A protein surface that mixes oily side chains with hydroxyl and charged groups poses an awkward problem: a binder must displace water from the former without leaving the latter buried and unpartnered. The site considered here, formed by helices and loops, belongs to a phosphomevalonate dehydratase small subunit-like domain-containing protein from Bacillota.

The target sequence was: MSVYKGRAVVEGAIVEGEALVSSMPFGFFGGVNPGTGVVIDRWHDLFEQNMKGKILVYPEGRGSTVGAAIILELARTGCAPKAIMFNASEIITVTGGVLAKKFYDLDLPMLDRFECDITRVIKTGDVVRVDPAEGTVEILSSK

The binder, an antibody Fv, started as: VH: QITLKESGPTLVKPTQTLTLTCTFSGFSLATGEVIVSWIRQPPGKALEWLASILFFGVQLYNPSLKSRLTVTKDTSKNQVVLTMTNMDPVDTATYYCARIREVPFEYWGQGTLVTVSS VL: DIQMTQSPSSLSTSVGDRVTITCRASQDIEDNLAWYQQKPGKAPKLLIYDATSLLSGVASRFSGSGSGTDFTFTISSLQPEDVATYFCQQENTVYDTFGQGTKLEIK

Modelled complex:
């Protein structure tokens, strides 16, 4: 069992779920269908995977000023991930999470600045527990 | 080829409700993933964001004006409509609609001057 | 609320001169800053987005730099057609805020 320490940039409740991990930068605008949660960027390593209800993990954002709007649409449709973890957050993505709570009462905790490369220590299919109050993620089981 | 055009009254009396329509040409609101915003500019002053309507209909409002504003989208008419209640002479401004897709406000309407006086 | 403060409020200089306008955000906005040109009676025209990216079709004499809270807009060699008011804008599509503008004139 490994516990990794980062920083909560968007607070929320403790969540548990299956990790969906990418080694590639990710951008919500053009990257996901907000009506389904399916990754639609054909060149992304998560192409055709569904983020709905997952713990999404990627190294950094690939910014678009409309990314916050896509996160709000994911919240409205009920297709958002349970949490997001990245090595480095971006303000647009964080804003989307803050507003998802404000407009839809959806906790979408986001953690960054882990002491390690979080995309290398968590694998797709791992079951993890994210604790935003402590700023931690714990691997509960591995695939 | 993409154009936006604001339409509505140019003179409004204090306390009346202003309704402005932004009509899109060369682009379909039904199929496009765009954000449409209303922005105003009092004569000689800075631009002030009023409201936005997002891809699937989420509405966002400037907090200082939220109680007075409503923004709606009618995709069958290719239009976005702004309503602002209880107009006051300080609301005299040029009102713009603008759209965002990948970059900030790349496309703007020509603007319409709305004068609020008795 | 993020406030955008521009300086100077007005500037008068000569054709061919280098023009520098600054914009300061009250909070860290990363590179989420745009620059607009507005001529009298016209809508704003987007020149630069993401602090440094020049919009297609905009003349190469225009440039932007900076990140975090301090941003600079530069015209490398002022042309007569550049007489306008220039605005910065914080690019948070949820709470957009604009600088108060810099009026640029030719001596």
């Amino acid at each position: 069992m490994s516990v990794y320490k980062g920083r909560a940039v968007v607070e929320g409740a403790i969540v548990e779920g299956e990790a969906l991990v990418s080694s590639m930068p990710f951008g919500f605008f053009g990257g996901v269908n907000p009506g389904t949660g399916v990754v639609i960027d054909r060149w992304h390593d998560l192409f055709e995977q569904n983020m709905k209800g997952k713990i999404l993990v990627y190294p950094e954002g690939r910014g678009s000023t409309v990314g916050a709007a896509i996160i709000l649409e994911l919240a409205r449709t009920g297709c958002a991930p349970k949490a997001i973890m990245f090595n480095a957050s971006e303000i647009i993505t964080v804003t989307g999470g803050v507003l998802a709570k404000k407009f839809y009462d959806l906790d979408l905790p986001m953690l960054d600045r882990f002491e390690c490369d979080i995309t290398r220590v968590i694998k797709t299919g791992d079951v993890v527990r994210v604790d935003p109050a402590e700023g931690t993620v714990e691997i509960l089981s591995s695939k | 080829q993409i154009t936006l055009k604001e339409s509505g009254p140019t003179l409004v009396k204090p306390t009346q409700t202003l309704t402005l329509t932004c009509t899109f040409s060369g682009f379909s609101l039904a199929t496009g993933e765009v954000i449409v915003s209303w922005i105003r500019q009092p004569p000689g002053k800075a631009l002030e964001w009023l409201a936005s309507i997002l891809f699937f209909g989420v509405q966002l409002y400037n907090p200082s004006l939220k109680s007075r504003l409503t923004v709606t989208k009618d995709t069958s008419k290719n239009q976005v409509v702004l309503t602002m209640t209880n107009m006051d002479p300080v609301d005299t401004a040029t009102y713009y609609c603008a759209r965002i897709r990948e970059v900030p406000f790349e496309y703007w309407g020509q603007g319409t001057l709305v004068t609020v006086s008795s | 609320d993020i406030q955008m403060t521009q300086s100077p409020s007005s500037l008068s200089t000569s054709v061919g001169d280098r023009v520098t306008i600054t914009c300061r955000a009250s909070q860290d906005i990363e590179d989420n800053l745009a620059w607009y040109q507005q001529k009298p009676g016209k809508a704003p025209k987007l020149l630069i987005y993401d602090a440094t990216s020049l919009l297609s079709g905009v003349a190469s004499r225009f440039s932007g730099s900076g990140s975090g809270t301090d941003f600079t807009f530069t015209i490398s060699s002022l042309q007569p057609e550049d007489v306008a008011t220039y605005f910065c804008q914080q690019e948070n599509t949820v709470y957009d805020t604009f600088g108060q503008g810099t009026k640029l004139e030719i001596k």

Binder residues are marked VH or VL and numbered sequentially along each chain; unmarked residues belong to the target. All structures and effects on binding were computed, and none was measured. Each variant was made from, and compared with, the best design so far, called the working design.

The first variant, VH L54R, gave a predicted loss. It replaced a hydrophobic side chain in CDR-H2 with a long, positively charged one. Neither the start nor the variant could be placed reliably on the target, so no contact could be blamed.

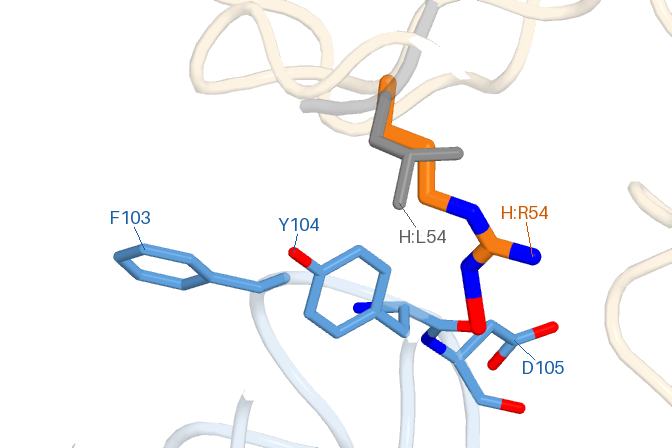
VH L54R is shown near target F103, Y104 and D105, with the old binder laid onto the new pose, the old side chain gray, the new one orange and target residues blue. These views use one predicted model apiece and draw its polar contacts as dashes; the text goes by what most predictions agree on, which may be fewer bonds.

Histidine at the same position, VH L54H, was also predicted to impair binding. The pose remained uncertain. That both polar replacements fared worse than leucine suggested, tentatively, a preference for a nonpolar residue there.

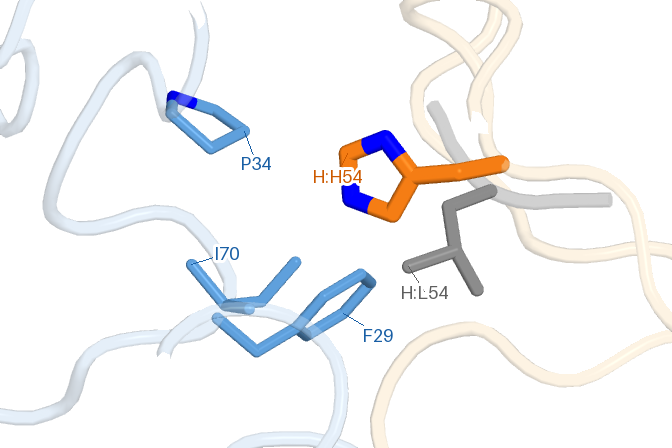
VH L54H is shown with target F29, P34 and I70, the old binder overlaid on the new pose.

A variant pairing VH R101L in CDR-H3 with VL E30Y in CDR-L1 was inferior by the score. Each edit exchanged a charge for a more hydrophobic group, but there was no dependable pose to interpret, and their effects could not be separated.

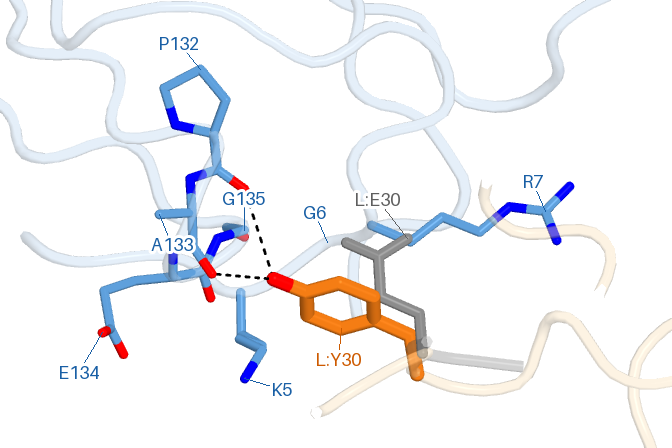
VL E30Y is shown near target K5, R7, P132 and E134, the old binder overlaid on the new pose.

VL Y95D brought a predicted loss. An aromatic ring in CDR-L3 gave way to a short carboxylate, which is generally costly to bury, although the binding geometry was still too doubtful to support that explanation. The start remained the working design.

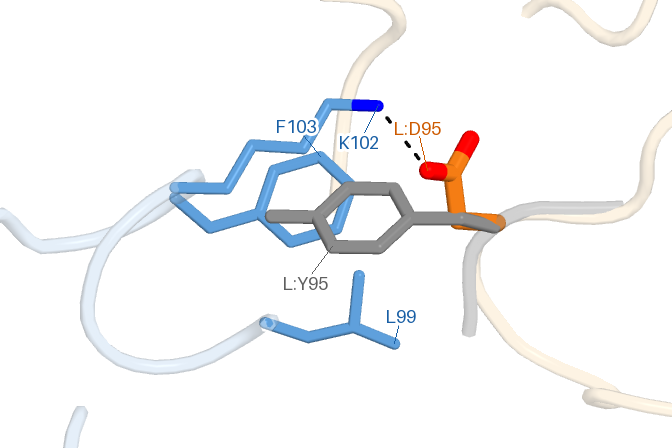
VL Y95D is shown with target L99, K102 and F103, the old binder overlaid on the new pose.

In the same loop, VL N92A produced a large predicted gain. The complex now had a well-defined pose, with the alanine resting against I91. A methyl group can meet an isoleucine without needing a hydrogen-bond partner, so the larger, polar asparagine had plausibly hindered close approach. This variant became the working design.

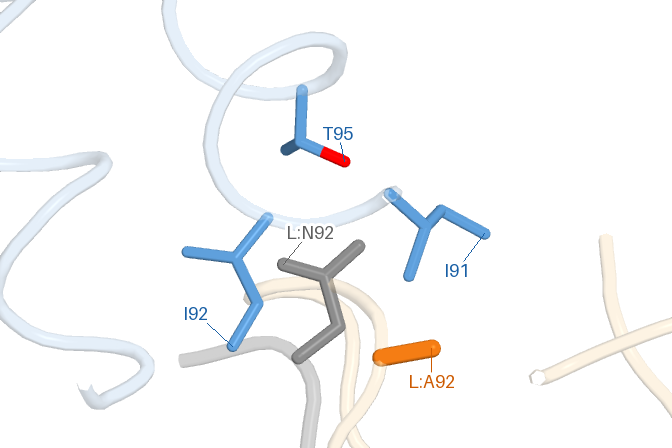
VL N92A is shown beside target I91, I92 and T95.

VH V58L and VL E91N, made together, were predicted to improve binding. In CDR-H2, the valine had touched L72 and F103, whereas the leucine retained only F103. In CDR-L3, the glutamate had made a backbone hydrogen bond with T65, and the asparagine also bonded to T65, without bringing a charge. Elsewhere, VH F55 gained E73 and VH F56 gained A69 and L72, while VH R101 lost a backbone hydrogen bond with S64. Better seating of the phenylalanines or removal of the charge may have helped, but neither edit could be credited alone. Both were carried forward.

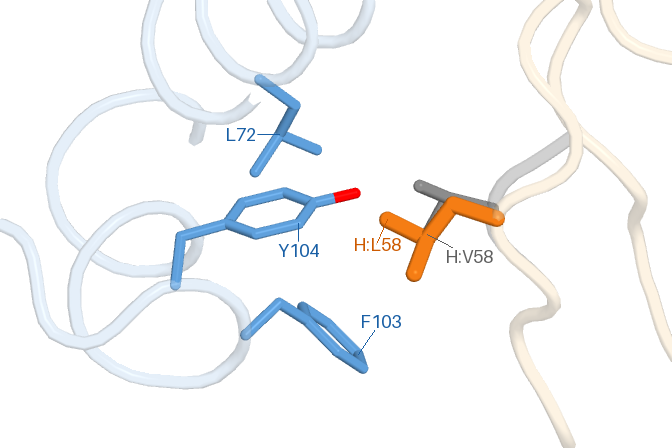
VH V58L is shown with target L72, F103 and Y104.

Adding a hydroxyl group through VH F55Y caused a large predicted loss. The CDR-H2 phenylalanine had lain against A69, I70 and E73; the tyrosine merely grazed P34 and I70. Its neighbor VH F56 lost L72 and R76, and new contacts of VH L58 with L72, VL T93 with T95 and VL V94 with L99 did not compensate. The hydroxyl probably found neither room nor a partner against the helix, displacing the ring.

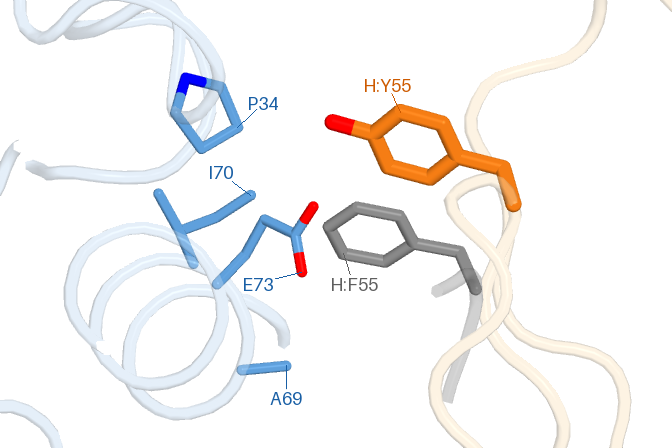
VH F55Y is shown among target P34, A69, I70 and E73.

The VL Y95L variant was inferior by the score. Tyrosine had packed against L99 and hydrogen-bonded to K102, but leucine made no lasting contact, and VH F56 also lost R76. Together with the earlier aspartate result, this suggested that the position needed the reach of the aromatic side chain, which hydrophobicity alone did not supply.

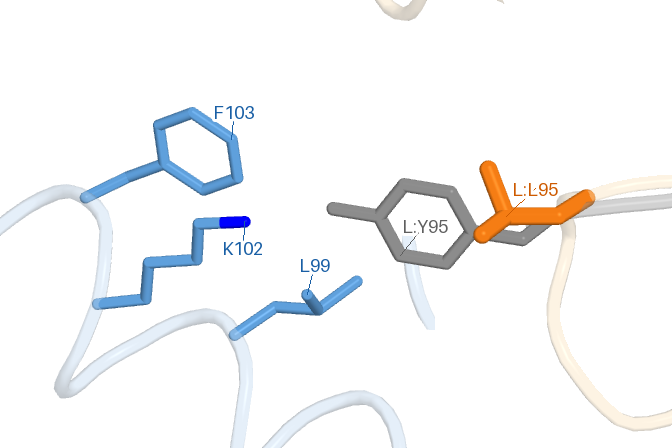
VL Y95L is shown near target L99, K102 and F103.

VH I35W, in CDR-H1, was predicted to impair binding severely. The isoleucine had only brushed T65 and A69, while the tryptophan pressed against both and against V66. VL V94 gained L99, but VL Y95 lost it and VH F56 lost R76. The bulky indole may have made its local contacts at the cost of shifting the rest of the interface.

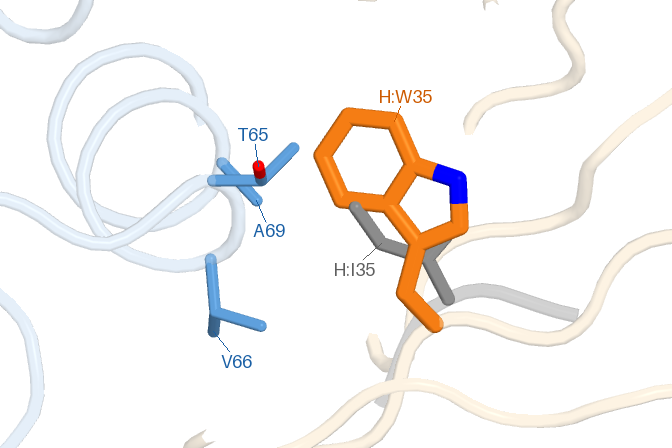
VH I35W is shown with target T65, V66 and A69.

A large predicted loss also followed VH F56L combined with VL N32V. The phenylalanine had spanned A69, L72, E73, R76 and Y104; the leucine instead touched P34 and E73, with backbone hydrogen bonds to E73 and R76. Contacts shifted throughout CDR-H2: VH L54 gained E73, VH F55 exchanged A69 and E73 for P34, and VH L58 exchanged F103 for L72. In CDR-L1, valine met I92 just as asparagine had. Removal of the broad ring therefore seemed the likelier cause, although this variant did not isolate it.

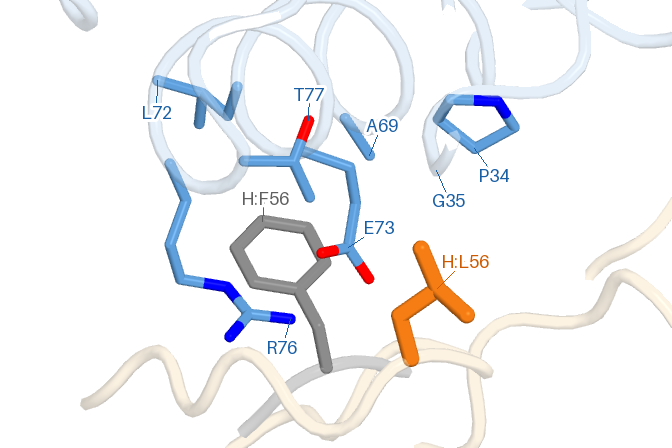
VH F56L is shown amid target residues including P34, A69, L72, E73 and R76.

In CDR-H3, VH I100Y was predicted to impair binding. A glancing contact with V66 was replaced by packing and a hydrogen bond with T65. These seemingly favorable contacts did not explain the result, and the isoleucine was retained.

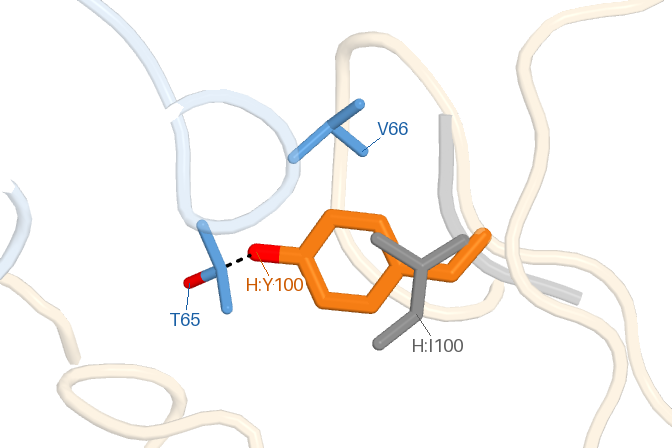
VH I100Y is shown beside target T65 and V66.

VL D96F was superior by the score and entered the working design. The CDR-L3 aspartate had made no consistent contact, whereas the phenylalanine lay against T65, and VH I35 now settled on that residue too. Threonine offers a methyl group as well as a hydroxyl, so a nonpolar ring plausibly suited it better than a nearby charge with no partner on the target.

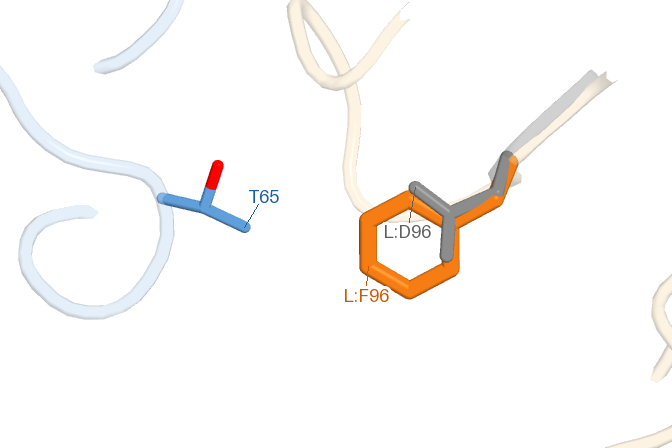
VL D96F is shown with target T65.

Combining VH L58V with VH R101K gave a large predicted loss. The edited positions kept their partners, L72 and F103 for the first (the leucine by now touched both) and F29 for the second. However, VH F55 lost E73, and VH F56 left A69 and L72 while gaining P34. The lost contacts were those that had appeared when the leucine was introduced, hinting that it helped position the rings. A contribution from the lysine could not be excluded, and neither edit was kept.

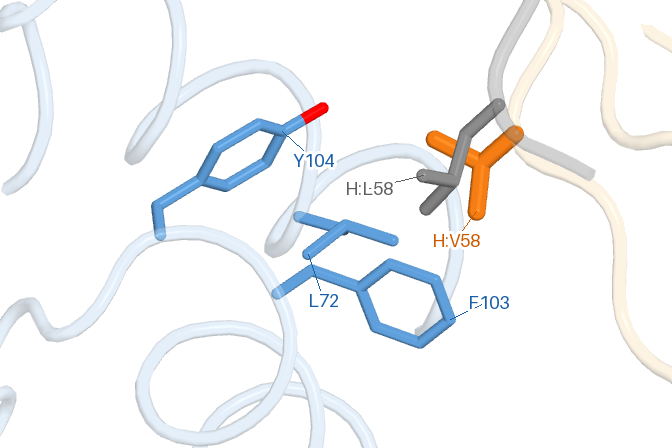
VH L58V is shown near target L72, F103 and Y104.

The single edit VH L58K was inferior by the score. Lysine kept F103 but not L72. Again VH F55 lost E73 and VH F56 lost A69 and L72, as the rings picked up V66 and P34 respectively. Similar shifts with a shorter side chain and with a charged one supported the inference that both the shape and the nonpolar character of leucine mattered.

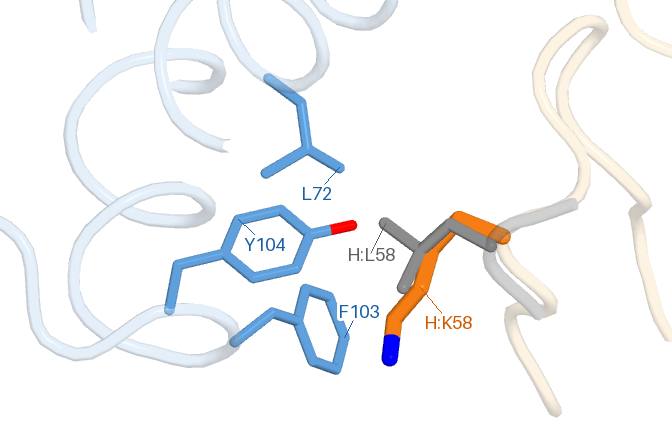
VH L58K is shown with target L72, F103 and Y104.

VH V34Y, in CDR-H1, yielded a predicted gain and was kept. The valine had no stable contact with the target, and the tyrosine only skimmed V66. Adjacent VH E33 gained packing against F29, while VH F56 lost A69. The benefit may have come indirectly from an adjustment of the loop, since the tyrosine's own contact explained little.

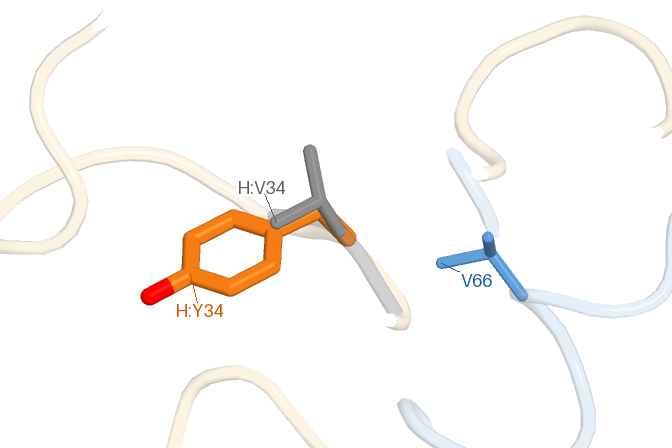
VH V34Y is shown beside target V66.

That variant was the best overall. It carried VH V34Y and V58L with VL E91N, N92A and D96F, had a confidently modelled interface, and showed a large predicted gain over the start.

Its sequence was: VH: QITLKESGPTLVKPTQTLTLTCTFSGFSLATGEYIVSWIRQPPGKALEWLASILFFGLQLYNPSLKSRLTVTKDTSKNQVVLTMTNMDPVDTATYYCARIREVPFEYWGQGTLVTVSS VL: DIQMTQSPSSLSTSVGDRVTITCRASQDIEDNLAWYQQKPGKAPKLLIYDATSLLSGVASRFSGSGSGTDFTFTISSLQPEDVATYFCQQNATVYFTFGQGTKLEIK

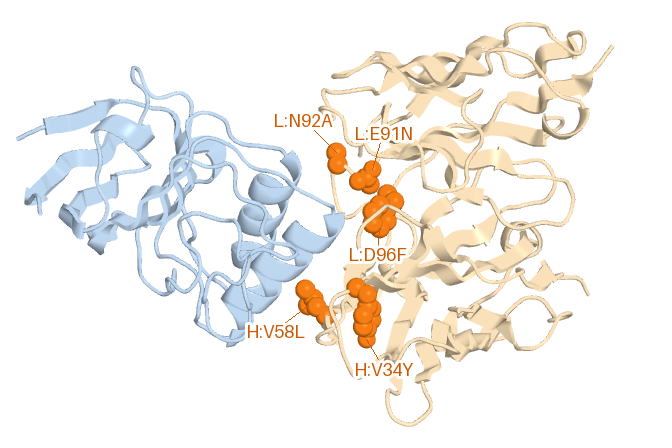
The final complex is shown with the target pale blue, the binder pale orange and the side chains that differ from the start as orange spheres.

For this target, the predictions favored a hydrophobic CDR-H2 laid along the helix running through A69 and R76. VH L54 met A69, phenylalanines at VH 55 and 56 covered the helix face, and VH L58 bridged L72, F103 and Y104, with VH L60 also on F103. In CDR-L3 they favored a small nonpolar residue at VL 92 against I91, tyrosine at VL 95 reaching L99, and phenylalanine at VL 96 on T65. A neutral hydrogen-bonding residue at VL 91 also suited T65, though it was tested only in a pair. Tyrosine was preferred to valine at VH 34, while VH E33 and VH E102 covered F29, and VL E30 and VL N32 met I91 and I92 respectively.

The predictions disfavored polar or charged replacements at VH 54 and 58, a hydroxyl on the ring at VH 55, and shorter side chains at VL 95. They also disfavored large aromatics in place of the isoleucines at VH 35 and 100, even where those rings added contacts of their own.